# Substitutions in a nanobody against an HTH marR-type domain-containing protein

Target sequence: MVCFGVYSASHAFTQAYRRVLAPWKLTYPQYLVIVALGEQEPRSVKELGEELFLDSGTLSPLIRRLEARGVVSRSRSPHDERVVEVALTDDGRALRSELSVVGAEIARCTGLTEEKARMLLDVVHDLNRVMRTTDEAIAS

Starting nanobody (VHH): QVQLVESGGALVQPGGSLRLSCAASGFTVSDYPMRWYRQAPGKEREWVAGMPLNEKFISYEDSVKGRFTISRDDARNTVYLQMNSLKPEDTAVYYCNVELEGSYWGQGTQVTVSS

Backbone model:
């Protein structure tokens, strides 16, 4: 029952992140956007969507809410006005730094050892790579 | 052993104020984000306020913003919730919460806002 196991585990992680992220009033997707921008900014909405596996219909409202909180800013690309770029504000970078504790809290909540987390990540990366190749072949 | 004990709940008239306390033992409150939740009869438990590590990022549920204030006393290892301008819809059992190797909750303290 691998598919149900993955579905069930995903729901459990979402619930754990909901509890852990509550002090910052952040959803898991909002947290992922902040983390991704902390790795590299600015990023186009398209680039964020590709990394996070979210379409623009899901991502744009999420980014608007983060902008309203002063966490991110949006601007049009100087090279193409049709492209919206997203960057952390100074408050957003301070928030990203504070969120560094989230990983430790999730590890404690899940009970995953470093070894088990590595094994799980390897399997999940392989699954995503295969499924992404299949989706691209269908779309082309 | 991790333990959270809430106190300060009472019957109060609309417009009144209460201060709730969450005394913690088994961990240091300044090292972990702390949370207040509430649960009204027949409803799901809802998040009310968060005390993260940096006080700059303290946050509140929209319906309590401006009326409730979360604070922390490191010397007493205690988190507070100051509740002002109380309304009947604030009637609930209030819980504090910390996430460590599991989710830890206090026993709750009853707040009743009624004329």
């Amino acid at each position: 029952m691998v598919c149900f196991g993955v579905y069930s585990a995903s729901h459990a992680f979402t619930q754990a992140y909901r509890r852990v992220l509550a002090p910052w009033k952040l959803t898991y997707p909002q947290y992922l956007v902040i983390v991704a921008l902390g790795e590299q900014e600015p990023r186009s909405v398209k680039e964020l969507g590709e990394e996070l596996f979210l379409d623009s219909g899901t991502l744009s409202p999420l980014i608007r809410r983060l902008e309203a909180r002063g966490v991110v800013s949006r601007s049009r690309s100087p090279h193409d006005e049709r492209v919206v770029e997203v960057a952390l504000t100074d408050d957003g970078r301070a928030l990203r730094s504070e969120l560094s504790v989230v990983g430790a809290e999730i590890a404690r909540c899940t009970g995953l050892t470093e070894e088990k987390a590595r094994m799980l990540l390897d399997v999940v990366h392989d699954l995503n790579r295969v499924m992404r190749t299949t989706d691209e072949a269908i779309a082309s | 052993q991790v333990q959270l004990v809430e106190s300060g709940g009472a019957l109060v008239q609309p417009g009144g104020s209460l201060r709730l306390s969450c005394a913690a033992s088994g961990f240091t409150v300044s090292d972990y984000p702390m949370r207040w939740y509430r649960q009204a009869p027949g409803k799901e438990r809802e998040w009310v306020a968060g005390m993260p590590l940096n006080e700059k990022f303290i946050s509140y549920e929209d319906s309590v913003k401006g009326r409730f204030t979360i604070s922390r006393d490191d010397a007493r290892n205690t988190v507070y919730l100051q509740m002002n301008s109380l309304k009947p819809e604030d009637t609930a059992v209030y819980y504090c919460n910390v996430e460590l190797e599991g989710s830890y909750w206090g026993q709750g303290t009853q707040v009743t806002v009624s004329s």

The site on this HTH marR-type domain-containing protein was mostly helical. It combined nonpolar residues (Val20, Ala22, Pro23, Trp24, Val71, Leu95, Val101) with basic ones (Arg19, Lys25, Arg69, Arg108) and acidic ones (Asp91, Glu98, Glu105). Numbering runs sequentially along each chain, without an antibody scheme, and all substitutions were in the nanobody.

Every structure and binding outcome here was predicted by computer, not measured. Each design was built on and compared with the current lead, initially the starting nanobody.

## Leu53Asn + Phe57Val

The starting nanobody had no reliable placement on the target, so these CDR2 residues had no known partners. Making one polar and the other smaller gave a predicted loss. The variant was also unplaced, leaving no contacts to explain the result.

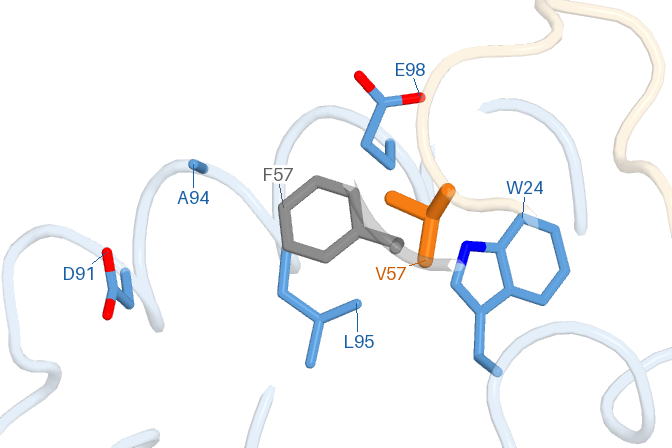
Phe57Val near target Trp24, Ala94 and Leu95, with the old side chain gray, the new one orange and target residues blue. Dashes in these pictures mark polar contacts in a single prediction; the text goes by what most predictions agree on, which may be fewer bonds.

## Phe57Met + Glu101Asp

This design swapped a CDR2 ring for a flexible chain and shortened a CDR3 acid, neither with established contacts. It ranked lower, and its position on the target remained uncertain.

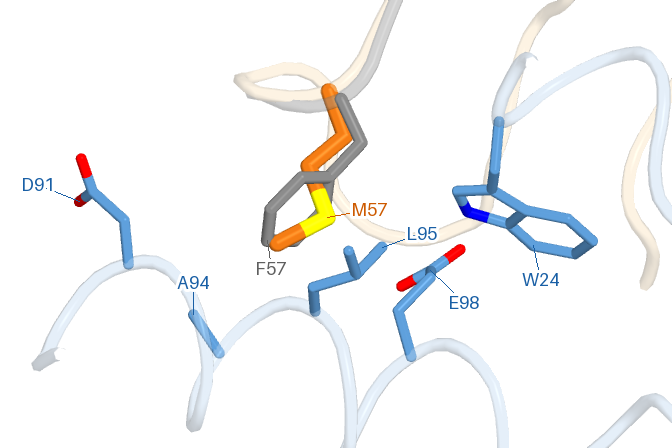
Phe57Met with target Trp24, Ala94 and Leu95.

## Ser59Val

Ser59 in CDR2, also without a known partner, traded its hydroxyl for a branched nonpolar group. The substitution was expected to hurt binding. No dependable structure showed why.

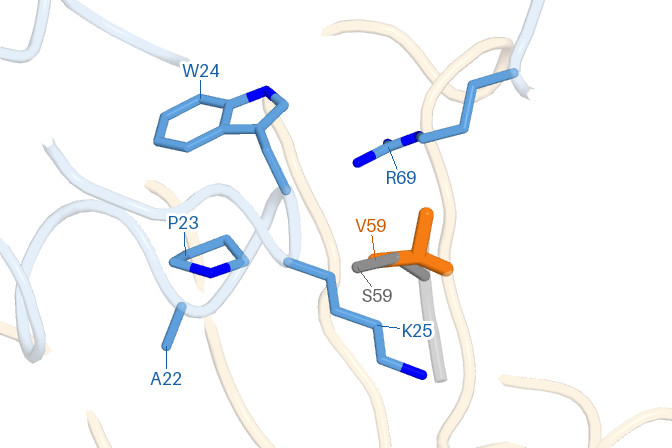
Ser59Val with target Pro23, Trp24 and Lys25.

## Phe57Gln + Leu100Arg

Hydrophobic residues in CDR2 and CDR3, their contacts undefined, became polar and charged, respectively. Predicted binding was weaker. Losing nonpolar surface may have mattered, but the interface stayed unresolved.

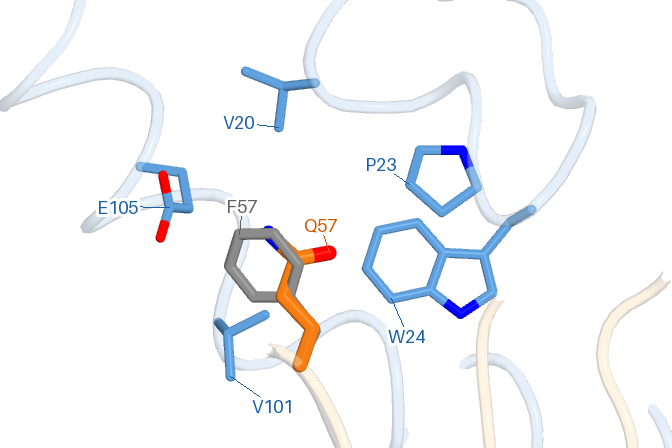
Phe57Gln with target Pro23, Trp24 and Val101, the old binder laid onto the new pose.

## Asn54Ser + Leu100Tyr

Asn54 in CDR2 was shortened and Leu100 in CDR3 became aromatic; neither had an assigned partner. The pair was predicted to diminish binding, with no trustworthy pose to point to a cause.

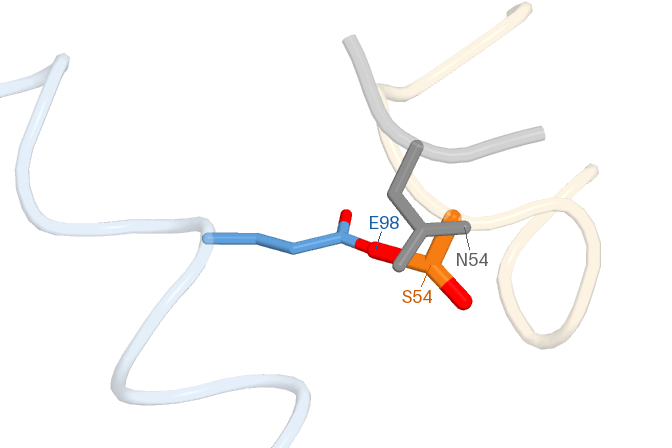
Asn54Ser with target Glu98.

## Met34Ile + Glu99Trp

Met34 in CDR1 became branched, and Glu99 in CDR3 exchanged its charge for a large ring system. Their original contacts were unknown. The design ranked lower and could not be placed reliably, so the starting nanobody remained the current lead.

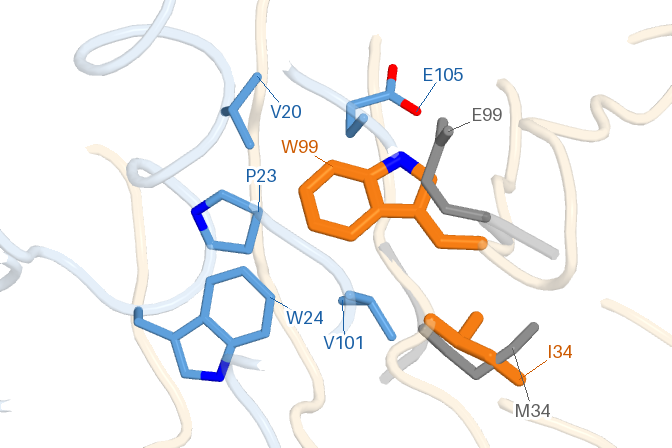
Met34Ile + Glu99Trp with target Val20, Pro23 and Glu105, the old binder laid onto the new pose.

## Glu101Gly

Glu101 in CDR3, with no defined contacts, lost its side chain altogether. The result was a predicted gain, and this design became the current lead.

The nanobody now took a clear position, with Gly101 just brushing target Glu105 and Arg108. Removing an acid near Glu105 may have relieved repulsion, and glycine may have let the loop fit closer. Either would be consistent with the earlier loss for the pair containing Asp101, which kept both a charge and a side chain.

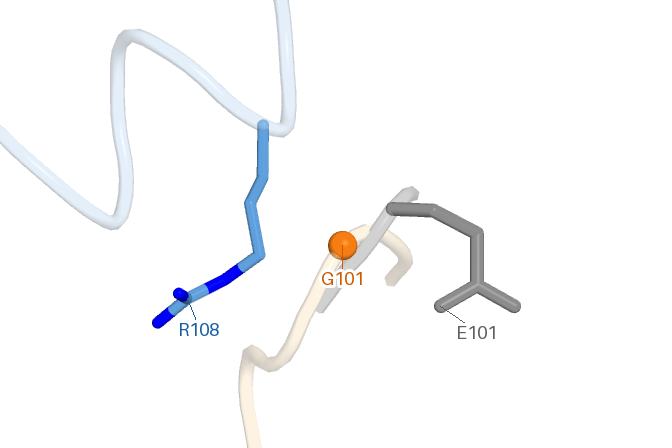
Glu101Gly with target Arg108.

## Asn54Ser + Gly101Tyr

In the current lead, the backbone of Asn54 hydrogen-bonded to target Glu98, while Gly101 grazed Glu105 and Arg108. Substituting both produced a large predicted loss.

The defined pose disappeared. Tyrosine may have been too bulky for a spot suited to glycine, although this design could not separate the two substitutions.

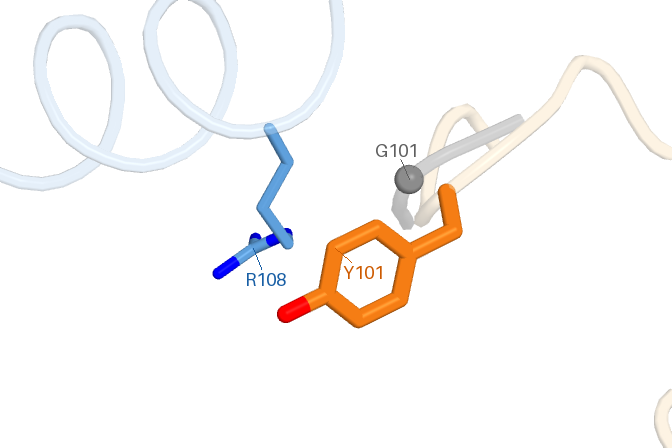
Gly101Tyr with target Arg108.

## Leu53Arg + Phe57Met

Leu53 lay against target Glu98 and hydrogen-bonded to it through its backbone. Phe57 rested on target Ala94 and Leu95. With arginine and methionine in their places, predicted binding was far weaker.

No reliable interface remained. Arginine might have seemed a natural partner for Glu98, but opposite charges also need suitable geometry. Losing the ring at position 57 was an equally plausible cause.

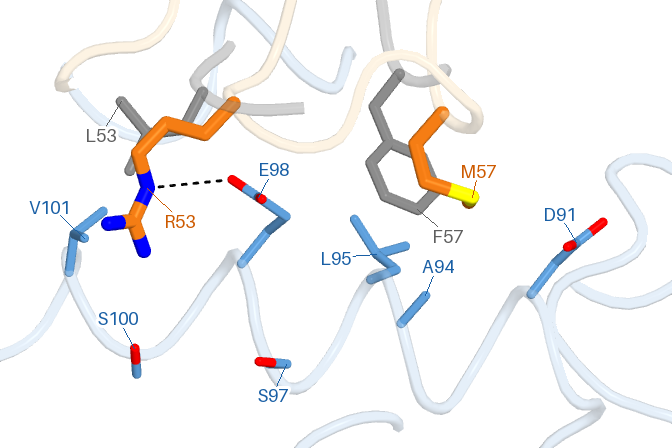
Leu53Arg + Phe57Met with target Ala94, Leu95 and Glu98.

## Glu99Tyr

Glu99 formed a salt bridge with target Arg19 and leaned against Glu105. Tyrosine here was predicted to diminish binding sharply.

The nanobody no longer settled on the target. Because this substitution came alone, it suggested that the pairing with Arg19 was important, or that a ring did not fit. The earlier Glu99Trp design agreed with either reading.

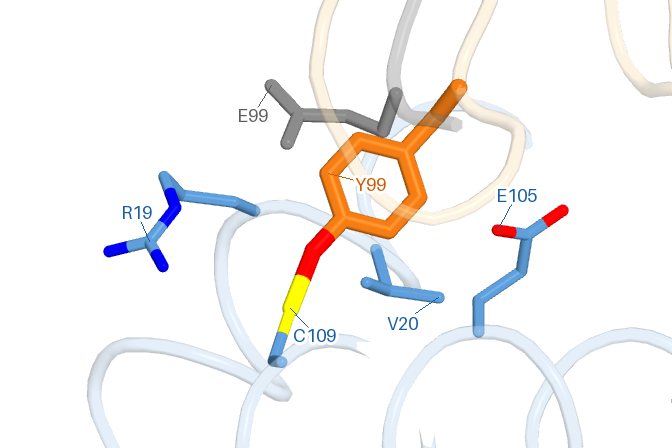
Glu99Tyr with target Arg19 and Glu105.

## Pro33Leu + Pro52Tyr

Pro33 in CDR1 and Pro52 in CDR2 both nestled against target Pro23 and Trp24. The design with larger residues at both positions ranked far lower.

Its placement was uncertain. Prolines offer compact nonpolar surfaces and restrain the backbone, so the replacements may have crowded this patch or reshaped the loops.

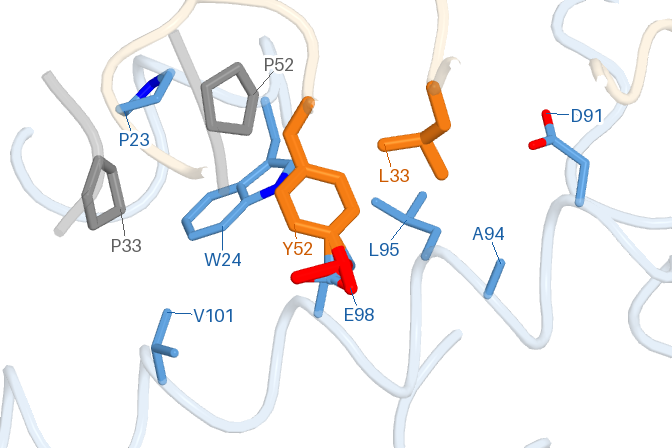
Pro33Leu + Pro52Tyr with target Pro23 and Trp24.

## Lys56Arg + Phe57Trp

In CDR2, Lys56 lay against target Asp91 and formed a salt bridge with it, while Phe57 covered Ala94 and Leu95. Enlarging both was predicted to boost binding. They were carried forward with Gly101 in the current lead.

Arg56 kept the salt bridge and added a hydrogen bond to the backbone of target Arg69. Trp57 gave up Ala94 but spanned target Trp24, Val71, Asp91 and Leu95. Arginine's extra hydrogen-bond donors and tryptophan's broader ring could each have helped, and neither was tested alone.

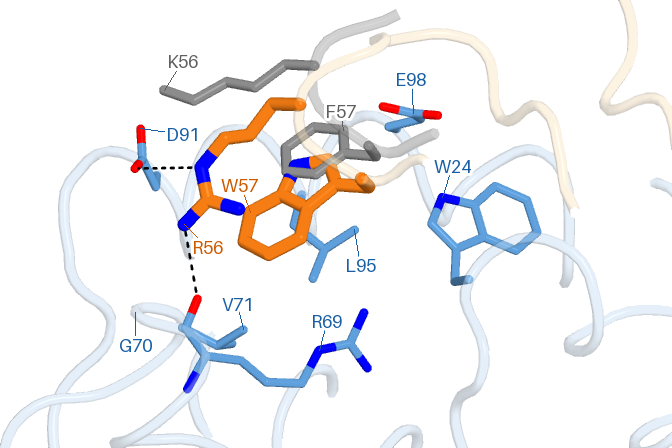
Lys56Arg + Phe57Trp with target Trp24, Arg69, Val71, Asp91 and Leu95.

## Pro33Ala + Gly50Phe

Pro33 sat against target Pro23 and Trp24, and Gly50 in CDR2 made only glancing contact with Pro23. Shrinking the first while enlarging the second was expected to hurt binding badly.

The model lost its clear pose. Alanine may have given up proline's fit, or phenylalanine may have found no room beside Pro23.

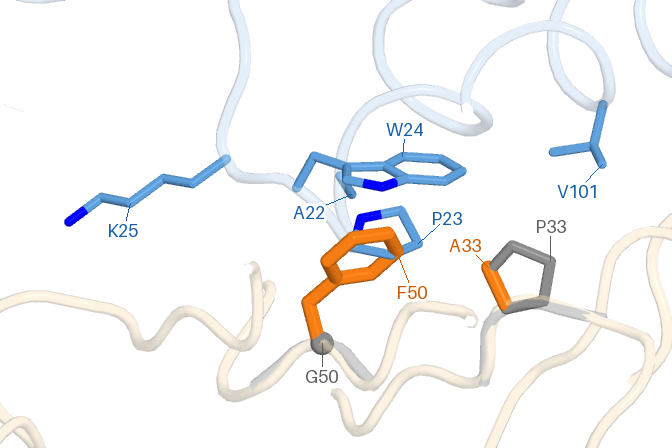
Pro33Ala + Gly50Phe with target Pro23 and Trp24, the variant laid onto the earlier design's pose.

## Tyr32Asn + Asn54Ser

Tyr32 in CDR1 only skimmed target Arg108, and Asn54 reached target Glu98 through a backbone hydrogen bond. Two smaller residues brought a large predicted gain, and both joined the current lead.

Ser54 kept the backbone bond and added a side-chain hydrogen bond to Glu98, while Asn32 had no steady target contact. Elsewhere, the nanobody's Pro52 picked up contact with Pro23 and its Leu53 with Val101, while its Ser59 lost a hydrogen bond to the Pro23 backbone.

The serine hydroxyl and a small shift in seating may both have contributed. However, Asn54Ser had appeared in two lower-ranking designs, beside Leu100Tyr and Gly101Tyr. Those partners may have masked a benefit, or Tyr32Asn may have supplied much of this one.

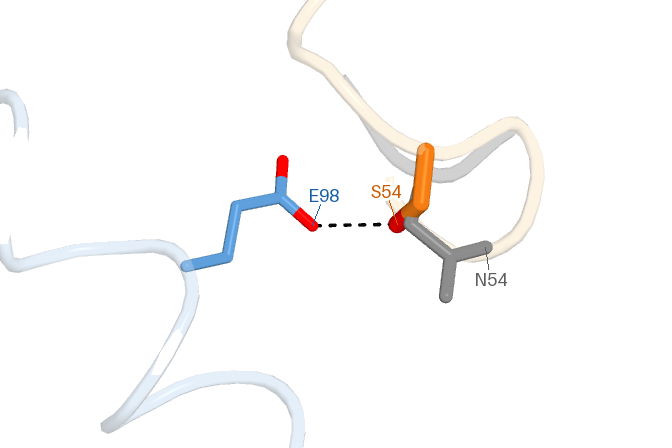
Asn54Ser with target Glu98.

## Pro52Tyr + Arg56Ser

Pro52 rested on target Pro23 and Trp24, and Arg56 linked target Asp91 with the Arg69 backbone. Replacing them with tyrosine and serine made predicted binding much weaker.

The interface could no longer be placed reliably. Serine lacked arginine's charge and reach, and tyrosine may have crowded Trp24, so either could have been responsible.

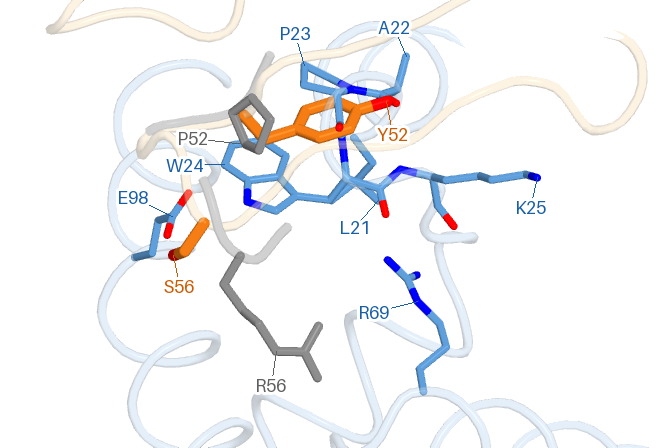
Pro52Tyr + Arg56Ser with target Pro23, Trp24 and Arg69, the variant laid onto the earlier design's pose.

## What this target wants from a binder

The best design carried Tyr32Asn + Asn54Ser + Lys56Arg + Phe57Trp + Glu101Gly. It ranked far higher than the starting nanobody, with a confidently predicted interface.

Final sequence: QVQLVESGGALVQPGGSLRLSCAASGFTVSDNPMRWYRQAPGKEREWVAGMPLSERWISYEDSVKGRFTISRDDARNTVYLQMNSLKPEDTAVYYCNVELGGSYWGQGTQVTVSS

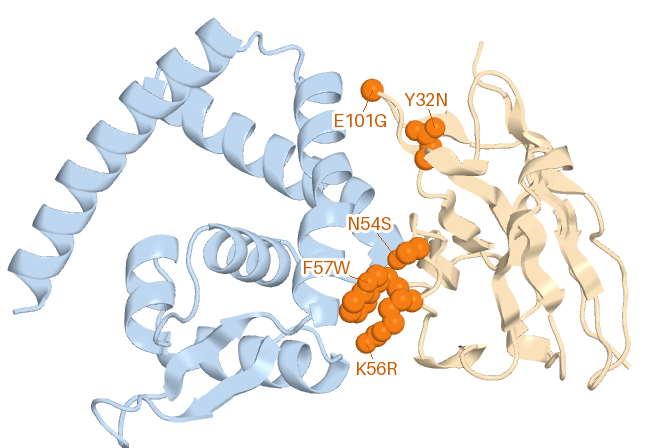
The whole final complex, with the target pale blue, the binder pale orange and side chains that differ from the start as orange spheres.

The predictions favored compact nonpolar residues over target Pro23 and Trp24, supplied by Pro33 and Pro52, and a broad aromatic at position 57 reaching Trp24, Val71 and Leu95. Around this core, they favored a long basic side chain at 56 for target Asp91 and an acid at 99 for target Arg19. Leu53 and a small hydroxyl-bearing residue at 54 suited target Glu98. Glycine was preferred at 101, where its backbone and that of Leu100 hydrogen-bonded to target Glu105.

Other modelled nanobody contacts were never varied. Arg35 hydrogen-bonded to the backbone of target Arg19 and Val20, and framework Trp47 to that of Ala22. Target Lys25 met the backbone of framework Tyr60 and formed a salt bridge with Asp62.

The predictions disfavored aromatics at 99 and, in paired substitutions only, replacing either proline, adding bulk at 50 or 101, shortening Arg56 or removing the ring at 57.